# Fitting an antibody Fv to the helical face of a STAS domain protein

The chemical problem here is that greasy and charged side chains share one helical surface. Leucines, a valine and a tryptophan lie close to arginines and a glutamate, so a binder has to cover the nonpolar parts without burying a charge that has no partner.

The target is a putative NTP binding protein from Chromatiaceae that contains a STAS domain: MSAGKKKSAQNSVLTLGGELTIYTVTETLSRLRAYLKEHDSCELDLAGVTEIDSAGLQLLLWTRRTAAEQGARFHLAARSDAVAEVLAILQLEPVFDDGSATRAVEDPA

The starting Fv is: VH: QVQLQQSGPRLVRPSQTLSLTCAISGDSISNEASTWSWIRQSPSRGLEWLGRTEYVFLWVNDYAVSVKSRITVNPDTSRNQFTLQLNSVTPEDTALYYCARTYWDESSNSLEGEGYWGQGTLVTVSS VL: QSALTQPASVSGSPGQSITISCTGTSSTNLNRGRVNWYQQHPDKAPKVLLYEVSKRPSGVSSRFSGSKSGNTASLTISGLQAEDQADYHCSSPANNYEVVFGGGTKLTVL

Predicted structure:
Amino acid sequence: MSAGKKKSAQNSVLTLGGELTIYTVTETLSRLRAYLKEHDSCELDLAGVTEIDSAGLQLLLWTRRTAAEQGARFHLAARSDAVAEVLAILQLEPVFDDGSATRAVEDPA
Amino acid sequence: QVQLQQSGPRLVRPSQTLSLTCAISGDSISNEASTWSWIRQSPSRGLEWLGRTEYVFLWVNDYAVSVKSRITVNPDTSRNQFTLQLNSVTPEDTALYYCARTYWDESSNSLEGEGYWGQGTLVTVSS
Amino acid sequence: QSALTQPASVSGSPGQSITISCTGTSSTNLNRGRVNWYQQHPDKAPKVLLYEVSKRPSGVSSRFSGSKSGNTASLTISGLQAEDQADYHCSSPANNYEVVFGGGTKLTVL
Repeated sequence: MSAGKKKSAQNSVLTLGGELTIYTVTETLSRLRAYLKEHDSCELDLAGVTEIDSAGLQLLLWTRRTAAEQGARFHLAARSDAVAEVLAILQLEPVFDDGSATRAVEDPA
Repeated sequence: QVQLQQSGPRLVRPSQTLSLTCAISGDSISNEASTWSWIRQSPSRGLEWLGRTEYVFLWVNDYAVSVKSRITVNPDTSRNQFTLQLNSVTPEDTALYYCARTYWDESSNSLEGEGYWGQGTLVTVSS
Repeated sequence: QSALTQPASVSGSPGQSITISCTGTSSTNLNRGRVNWYQQHPDKAPKVLLYEVSKRPSGVSSRFSGSKSGNTASLTISGLQAEDQADYHCSSPANNYEVVFGGGTKLTVL
């Protein structure tokens, strides 16, 4: 057998829409956990998110942390106006605008 | 400074439930930057991560596949502590059990200091 | 069996440098994982030496350094001292939300 199984070059984008709030956090968490388990990188499309509250924001922060712990890249591929406004108000745009939550650590020579 | 103090019985009979407590000082169990874990150590298997709990506006738990059917990690915000429950124990569960804290710094996207461990509790499972 | 492979023992003389390896298995994503190193003296809890492959917590001597190349992480201890005699463990996240540890390496300072 040649080198081990190669993952598809196309990594699936996870699309979240509607409310990203305390009322949906349990279902959203379940989707995020399943997605992170099956993918080498975390790419989220939030263009369809119509509302986000503090629970939704904490879930995004948790997702970013969890991806980094696993060595997976984290990227917000798109964000709705609702998401963008919350990130801007809370000055969290730098946290989410970095396209790499994980970078390979350079080996010392 | 963060300190983790463990308590619980040292002898448990086969088929019973092992229950250990880790009390936290210097941090809050609901600190969103902290993750609270149980790890055990035995001569035959070395260090084994068992599970964790963390707060993200709701409690999120993850457990090692080897014990997933028998383990529960329970946070207790009123006492600032978390517990390990391991059901249906056998002598193979005899080990030195540790609780531990991991801290995540959101501004640097960096794990800081996994150096807060409890003192350890040697639990023997035998008749 | 350990999900990460470490040599069972290594030895060195005071003043020398030694290196302890930690190699992933087929179930371990060391290529991308954040590797931690722990020092454990007898009858003590482990203490973190390095996190994220090569970062040192406050209070850890610069004699401890880390690197990773492919599926192998390395802990190097330079200027070996008697108090460095201990067990050393590596850890990494695994593909299934777990954290896995190496089997441990006993360092003897001769």

None of these binders has been made or assayed; all structures and binding effects are predictions. H: and L: mark the binder's heavy and light chains, and unprefixed residues belong to the target. Numbering is sequential along each chain, with no antibody scheme applied.

At the start, CDR-H2 covers the nonpolar patch around V25, L29 and W62, CDR-H3 follows the helix from R64 to E69, and the light chain reaches K37, D40 and G71.

## Design 1: H:W104->Q

Once H:W104->Q is introduced, the Fv is predicted to bind about as tightly as before. This CDR-H3 tryptophan lies across R65, A68 and E69, whereas glutamine reaches only R65. The pose shifts, which may offset the smaller footprint. The start remains the running best.

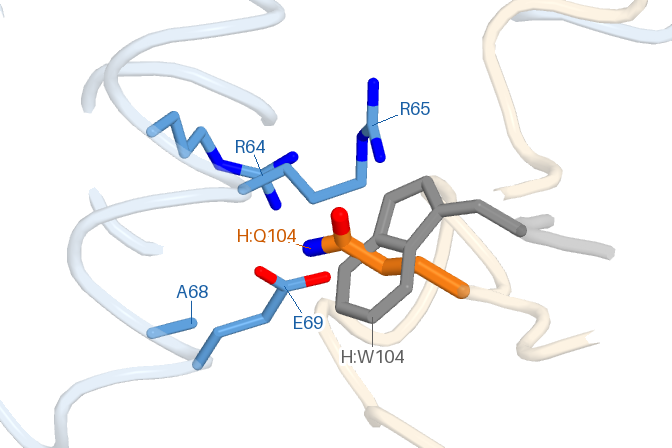
H:W104->Q near R64, R65, A68 and E69, with the old side chain gray, the new one orange and target residues blue. Each close-up shows one of several predicted models, with close polar atoms joined by dashes; the text goes by what most predictions agree on, which may be fewer bonds.

## Design 2: H:L111->R

The H:L111->R variant looks, in the model, like a better binder than the running best. Leucine at this CDR-H3 position simply rests against E69, while arginine keeps that contact and adds a salt bridge. The pairing seems to outweigh both the nearby positive charge of R65 and a pose shift in which the L:R32 bridge to D40 and the L:P93 contact with Q70 disappear. The change carries forward.

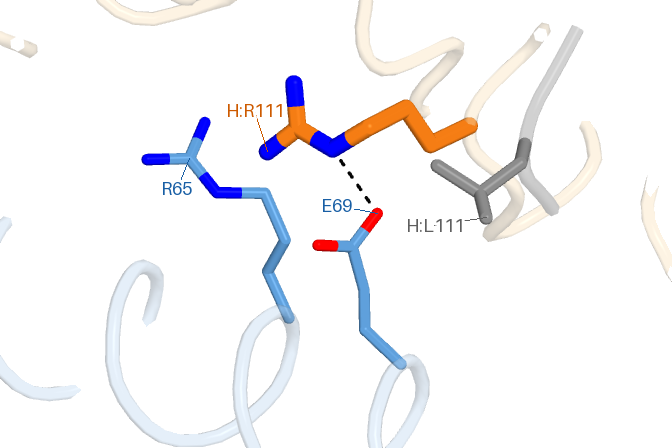
H:L111->R beside target residues R65 and E69.

## Design 3: H:W104->Y and L:Y97->D

The short note on H:W104->Y with L:Y97->D: probably a worse binder. Tyrosine at H:104 holds R65 but lets go of E69. In CDR-L3, L:Y97 leans on R33 and hydrogen bonds to its backbone, whereas aspartate hardly reaches it. Other contacts rearrange too, including loss of the H:N109 hydrogen bond to R64. Neither change can be singled out, and both are dropped.

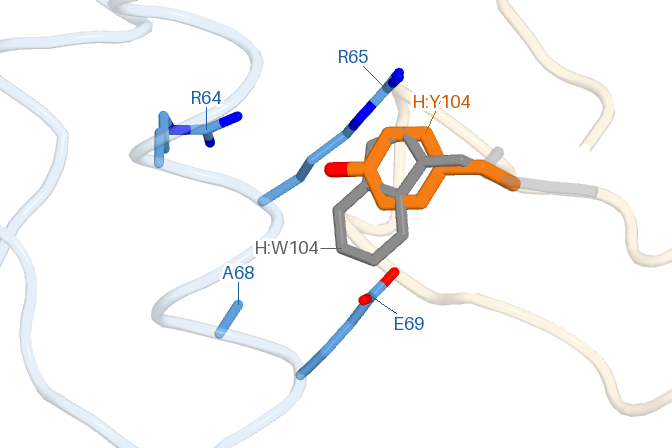
H:W104->Y with target residues R64, R65, A68 and E69.

## Design 4: L:R34->N

Taken on its own, L:R34->N is predicted to be roughly neutral. The CDR-L1 arginine contacts A68 and E69 and hydrogen bonds to the A68 backbone; asparagine bonds to the E69 backbone instead. L:R32 regains its salt bridge to D40 while H:W104 loses E69, plausibly an even trade. The arginine stays.

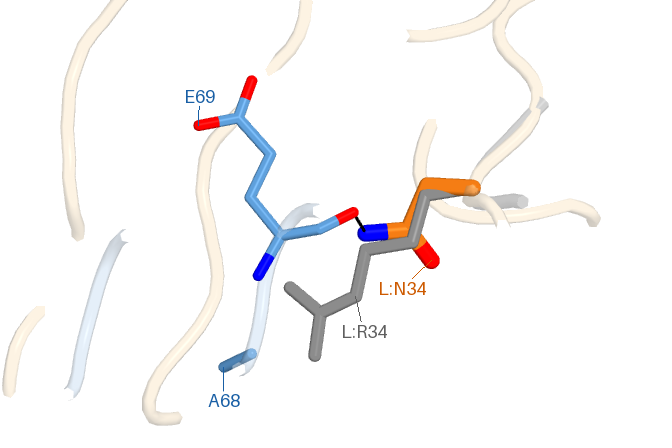
L:R34->N beside target residues A68 and E69.

## Design 5: H:W104->S

Variant H:W104->S, modelled against the target, shows a loss in affinity. Tryptophan covers R65 and E69, but serine only grazes R65, and the H:R111 salt bridge to E69 disappears. The large ring may help hold that pair in place, which would fit glutamine being tolerated before the bridge exists. The tryptophan stays.

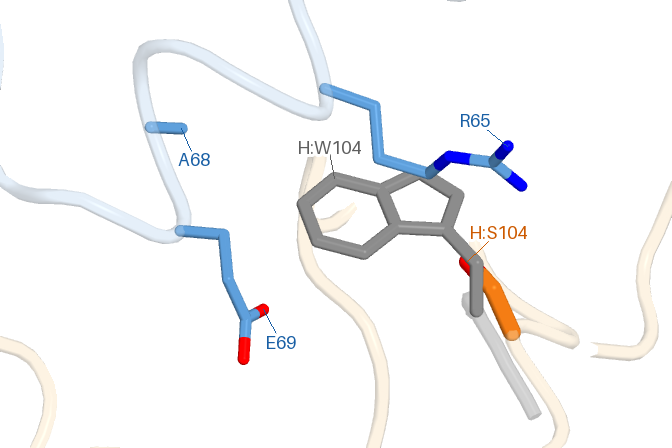
H:W104->S with target residues R65, A68 and E69.

## Design 6: H:E32->T

For H:E32->T, the computed verdict is an improved binder. Either residue at this CDR-H1 position sits against Q58 and hydrogen bonds to R65 through its own backbone, so the contacts do not explain the gain. Perhaps threonine avoids the cost of partly desolvating a carboxylate that has no salt bridge. This becomes the running best.

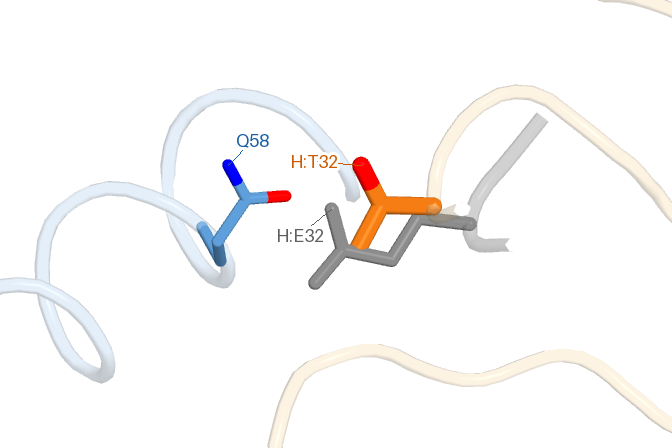
H:E32->T next to target residue Q58.

## Design 7: H:E54->Y

With H:E54->Y introduced, the Fv is predicted to become a far weaker binder. The CDR-H2 glutamate hydrogen bonds to W62 and forms a salt bridge with R65. Tyrosine removes the charge and adds bulk, but the variant cannot be placed reliably on the target, so its contacts are unknown. The running best is unchanged.

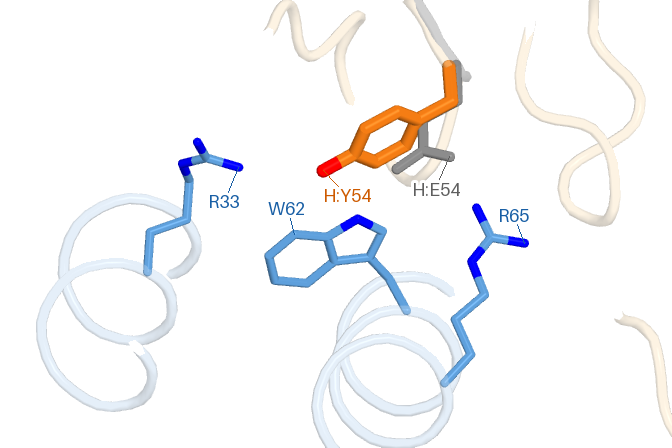
H:E54->Y laid onto the earlier design's pose, near R33, W62 and R65.

## Design 8: H:F57->V

The modelled H:F57->V variant looks neither better nor worse than the running best. Phenylalanine in CDR-H2 meets S54, A55 and Q58; valine keeps the latter pair and trades S54 for V25. Some contacts elsewhere fade, including H:E106 with L61. A smaller hydrophobe apparently serves here, but it is not carried forward.

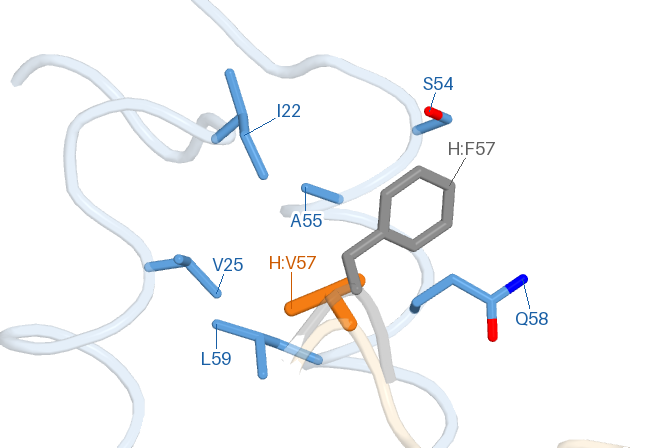
H:F57->V among target residues I22, V25, S54, A55, Q58 and L59.

## Design 9: H:V60->W

The note on H:V60->W reads: probably a far worse binder. This CDR-H2 valine nestles against L29 and W62, while tryptophan retains only L29. The pose moves, H:L58 comes off L29 and H:T32 off Q58, and H:F57 slides from S54 toward V25 and L59. The indole is likely too large for this spot, and valine stays.

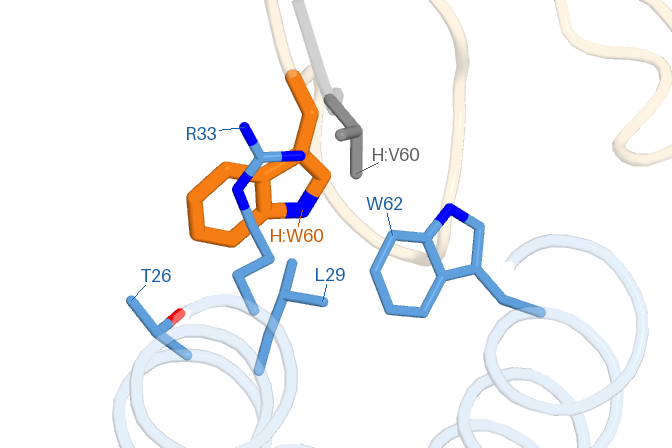
H:V60->W with target residues T26, L29, R33 and W62.

## Design 10: L:R32->H

By itself, L:R32->H appears neutral for predicted binding. The CDR-L1 arginine lies against D40 and G71 and hydrogen bonds to their backbones, whereas histidine merely brushes E69, Q70 and G71. Those bonds may be worth little because water can replace them. The running best keeps arginine.

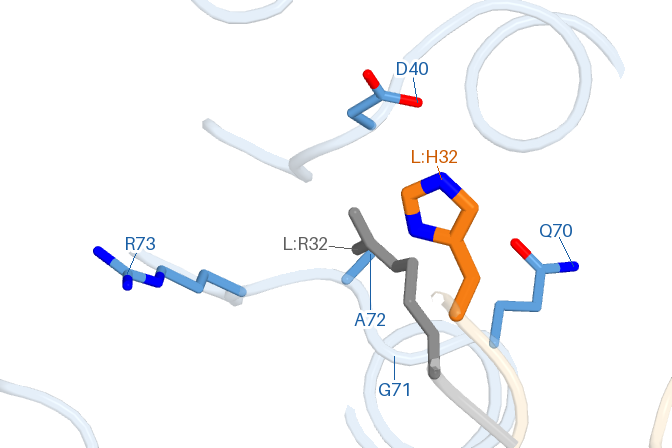
L:R32->H near target residues D40, Q70, G71, A72 and R73.

## Design 11: H:L58->F and L:R32->D

The variant with H:L58->F and L:R32->D, modelled against the target, shows a large loss in affinity. In CDR-H2, phenylalanine keeps leucine's contact with V25 but swaps L29 for L59. Aspartate gives up arginine's hydrogen bonds to the D40 and G71 backbones and scarcely reaches G71. The pose also shifts. Crowding in the nonpolar patch, repulsion from D40, or both could be responsible. Neither change is kept.

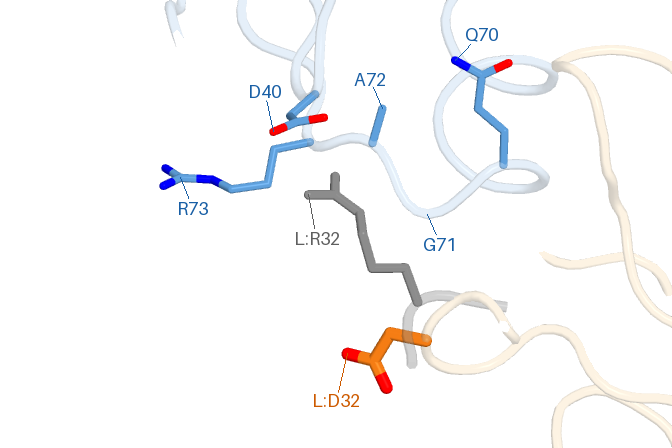
L:R32->D near target residues D40, Q70, G71, A72 and R73.

## Design 12: H:E54->Y and L:A94->T

For H:E54->Y with L:A94->T, the predicted verdict is an improved binder. Tyrosine gives up the salt bridge to R65 but preserves the hydrogen bond to W62 and lays its ring against that residue. L:Y97 now reaches W62 too. In CDR-L3, threonine lightly touches Q70, where alanine has no steady target contact.

Compare design 7, where the same tyrosine on the same background fares far worse. Its value evidently depends on L:T94, which is never tried alone. Threonine might adjust CDR-L3 so that both tyrosines fit around W62, though its own faint contact cannot explain the reversal. The pair enters the running best.

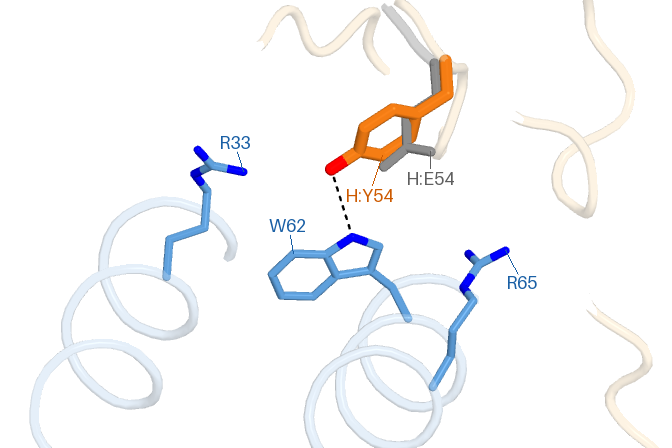
H:E54->Y with target residues R33, W62 and R65.

## Design 13: L:R34->I

Once L:R34->I is in place, expected binding is neither tighter nor weaker. Isoleucine loses arginine's hydrogen bonds to the A68 and E69 backbones and settles against E69 and G71, while L:N29 and L:R32 pick up Q70. As with asparagine, the rest of CDR-L1 seems to compensate. The change is not kept.

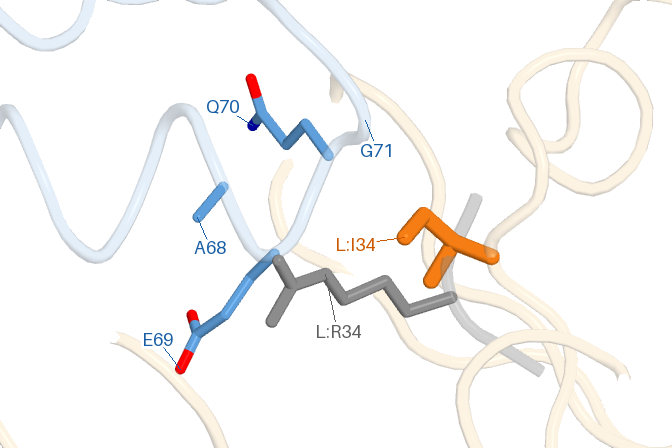
L:R34->I beside target residues A68, E69, Q70 and G71.

## Design 14: L:N96->Y

The L:N96->Y variant looks, by prediction, like a far worse binder than the running best. This CDR-L3 asparagine hydrogen bonds to K37, and with tyrosine no trustworthy bound arrangement emerges. The ring may not fit where the small amide does, though there are no new contacts to confirm that. Asparagine stays.

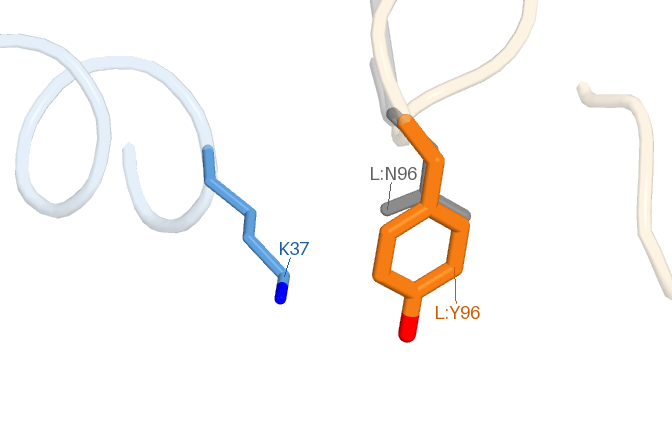
L:N96->Y next to target residue K37.

## Design 15: H:V60->Q and H:S107->W

In brief, H:V60->Q with H:S107->W: probably a worse binder. Valine by now only skims L29 and R33, and glutamine skims L29 alone. In CDR-H3, serine's faint contact with T102 gives way to tryptophan lying against L92, P94 and V95. Meanwhile H:F57 leaves I22, S54 and Q58 for V25, L29 and L59. The cost could come from a polar amide beside the nonpolar patch or from accommodating the indole. Both changes are dropped.

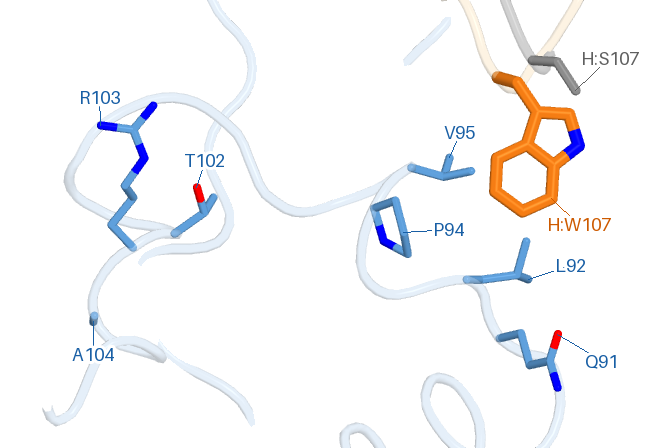
H:S107->W with target residues including L92, P94, V95 and T102.

## Design 16: L:N95->W

Taken alone, L:N95->W is predicted to disfavor binding strongly. The CDR-L3 asparagine makes only glancing contact with K37 and Q70, yet the tryptophan variant has no dependable placement on the target. Lost contacts hardly account for that; a clash or an altered loop shape might. The change is discarded.

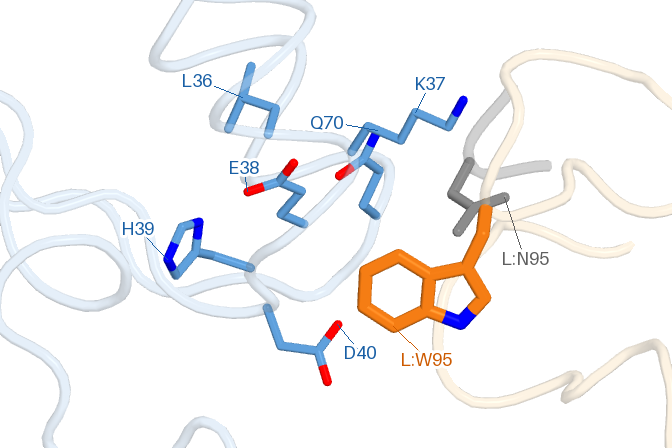
L:N95->W near target residues L36, K37, E38, H39, D40 and Q70.

## What this target wants from a binder

Design 12 is the best overall. It carries H:E32->T, H:E54->Y, H:L111->R and L:A94->T, and is predicted to bind far better than the start, with a confidently modelled interface.

Its sequence is: VH: QVQLQQSGPRLVRPSQTLSLTCAISGDSISNTASTWSWIRQSPSRGLEWLGRTYYVFLWVNDYAVSVKSRITVNPDTSRNQFTLQLNSVTPEDTALYYCARTYWDESSNSREGEGYWGQGTLVTVSS VL: QSALTQPASVSGSPGQSITISCTGTSSTNLNRGRVNWYQQHPDKAPKVLLYEVSKRPSGVSSRFSGSKSGNTASLTISGLQAEDQADYHCSSPTNNYEVVFGGGTKLTVL

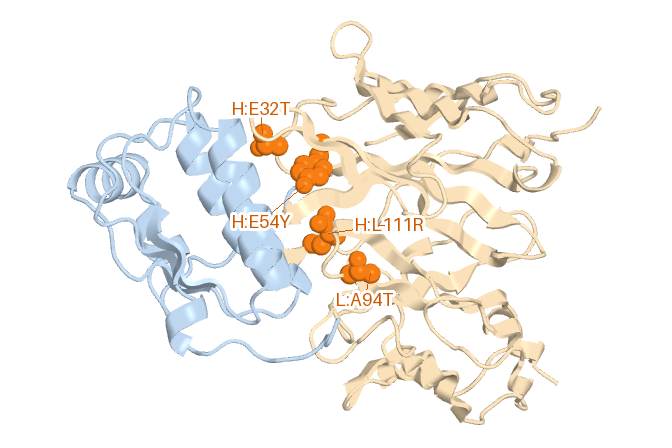
The whole final complex, with the target pale blue, the binder pale orange and side chains that differ from the start as orange spheres.

On the charged side, the predictions favor arginine at H:111 to pair with E69, a broad tryptophan at H:104 over R65 and E69, and neutral threonine over glutamate at H:32 beside Q58. The final model also pairs H:D62 with R33 and H:E106 with R64, though neither position is varied.

On the nonpolar side, they favor a hydrophobic CDR-H2, with H:V56, H:L58 and either phenylalanine or valine at H:57. W62 is met by tyrosines at H:54 and L:97, but H:Y54 is favored only alongside L:T94. Without that threonine, the glutamate that bridges to R65 is much preferred.

CDR-L1 looks more forgiving, accepting histidine at L:32 and asparagine or isoleucine at L:34. The predictions argue against shrinking H:104 to serine, against combining H:F58 with L:D32, and against the bulky aromatics tried at H:60, L:95 and L:96, where compact side chains are favored even when they make little contact.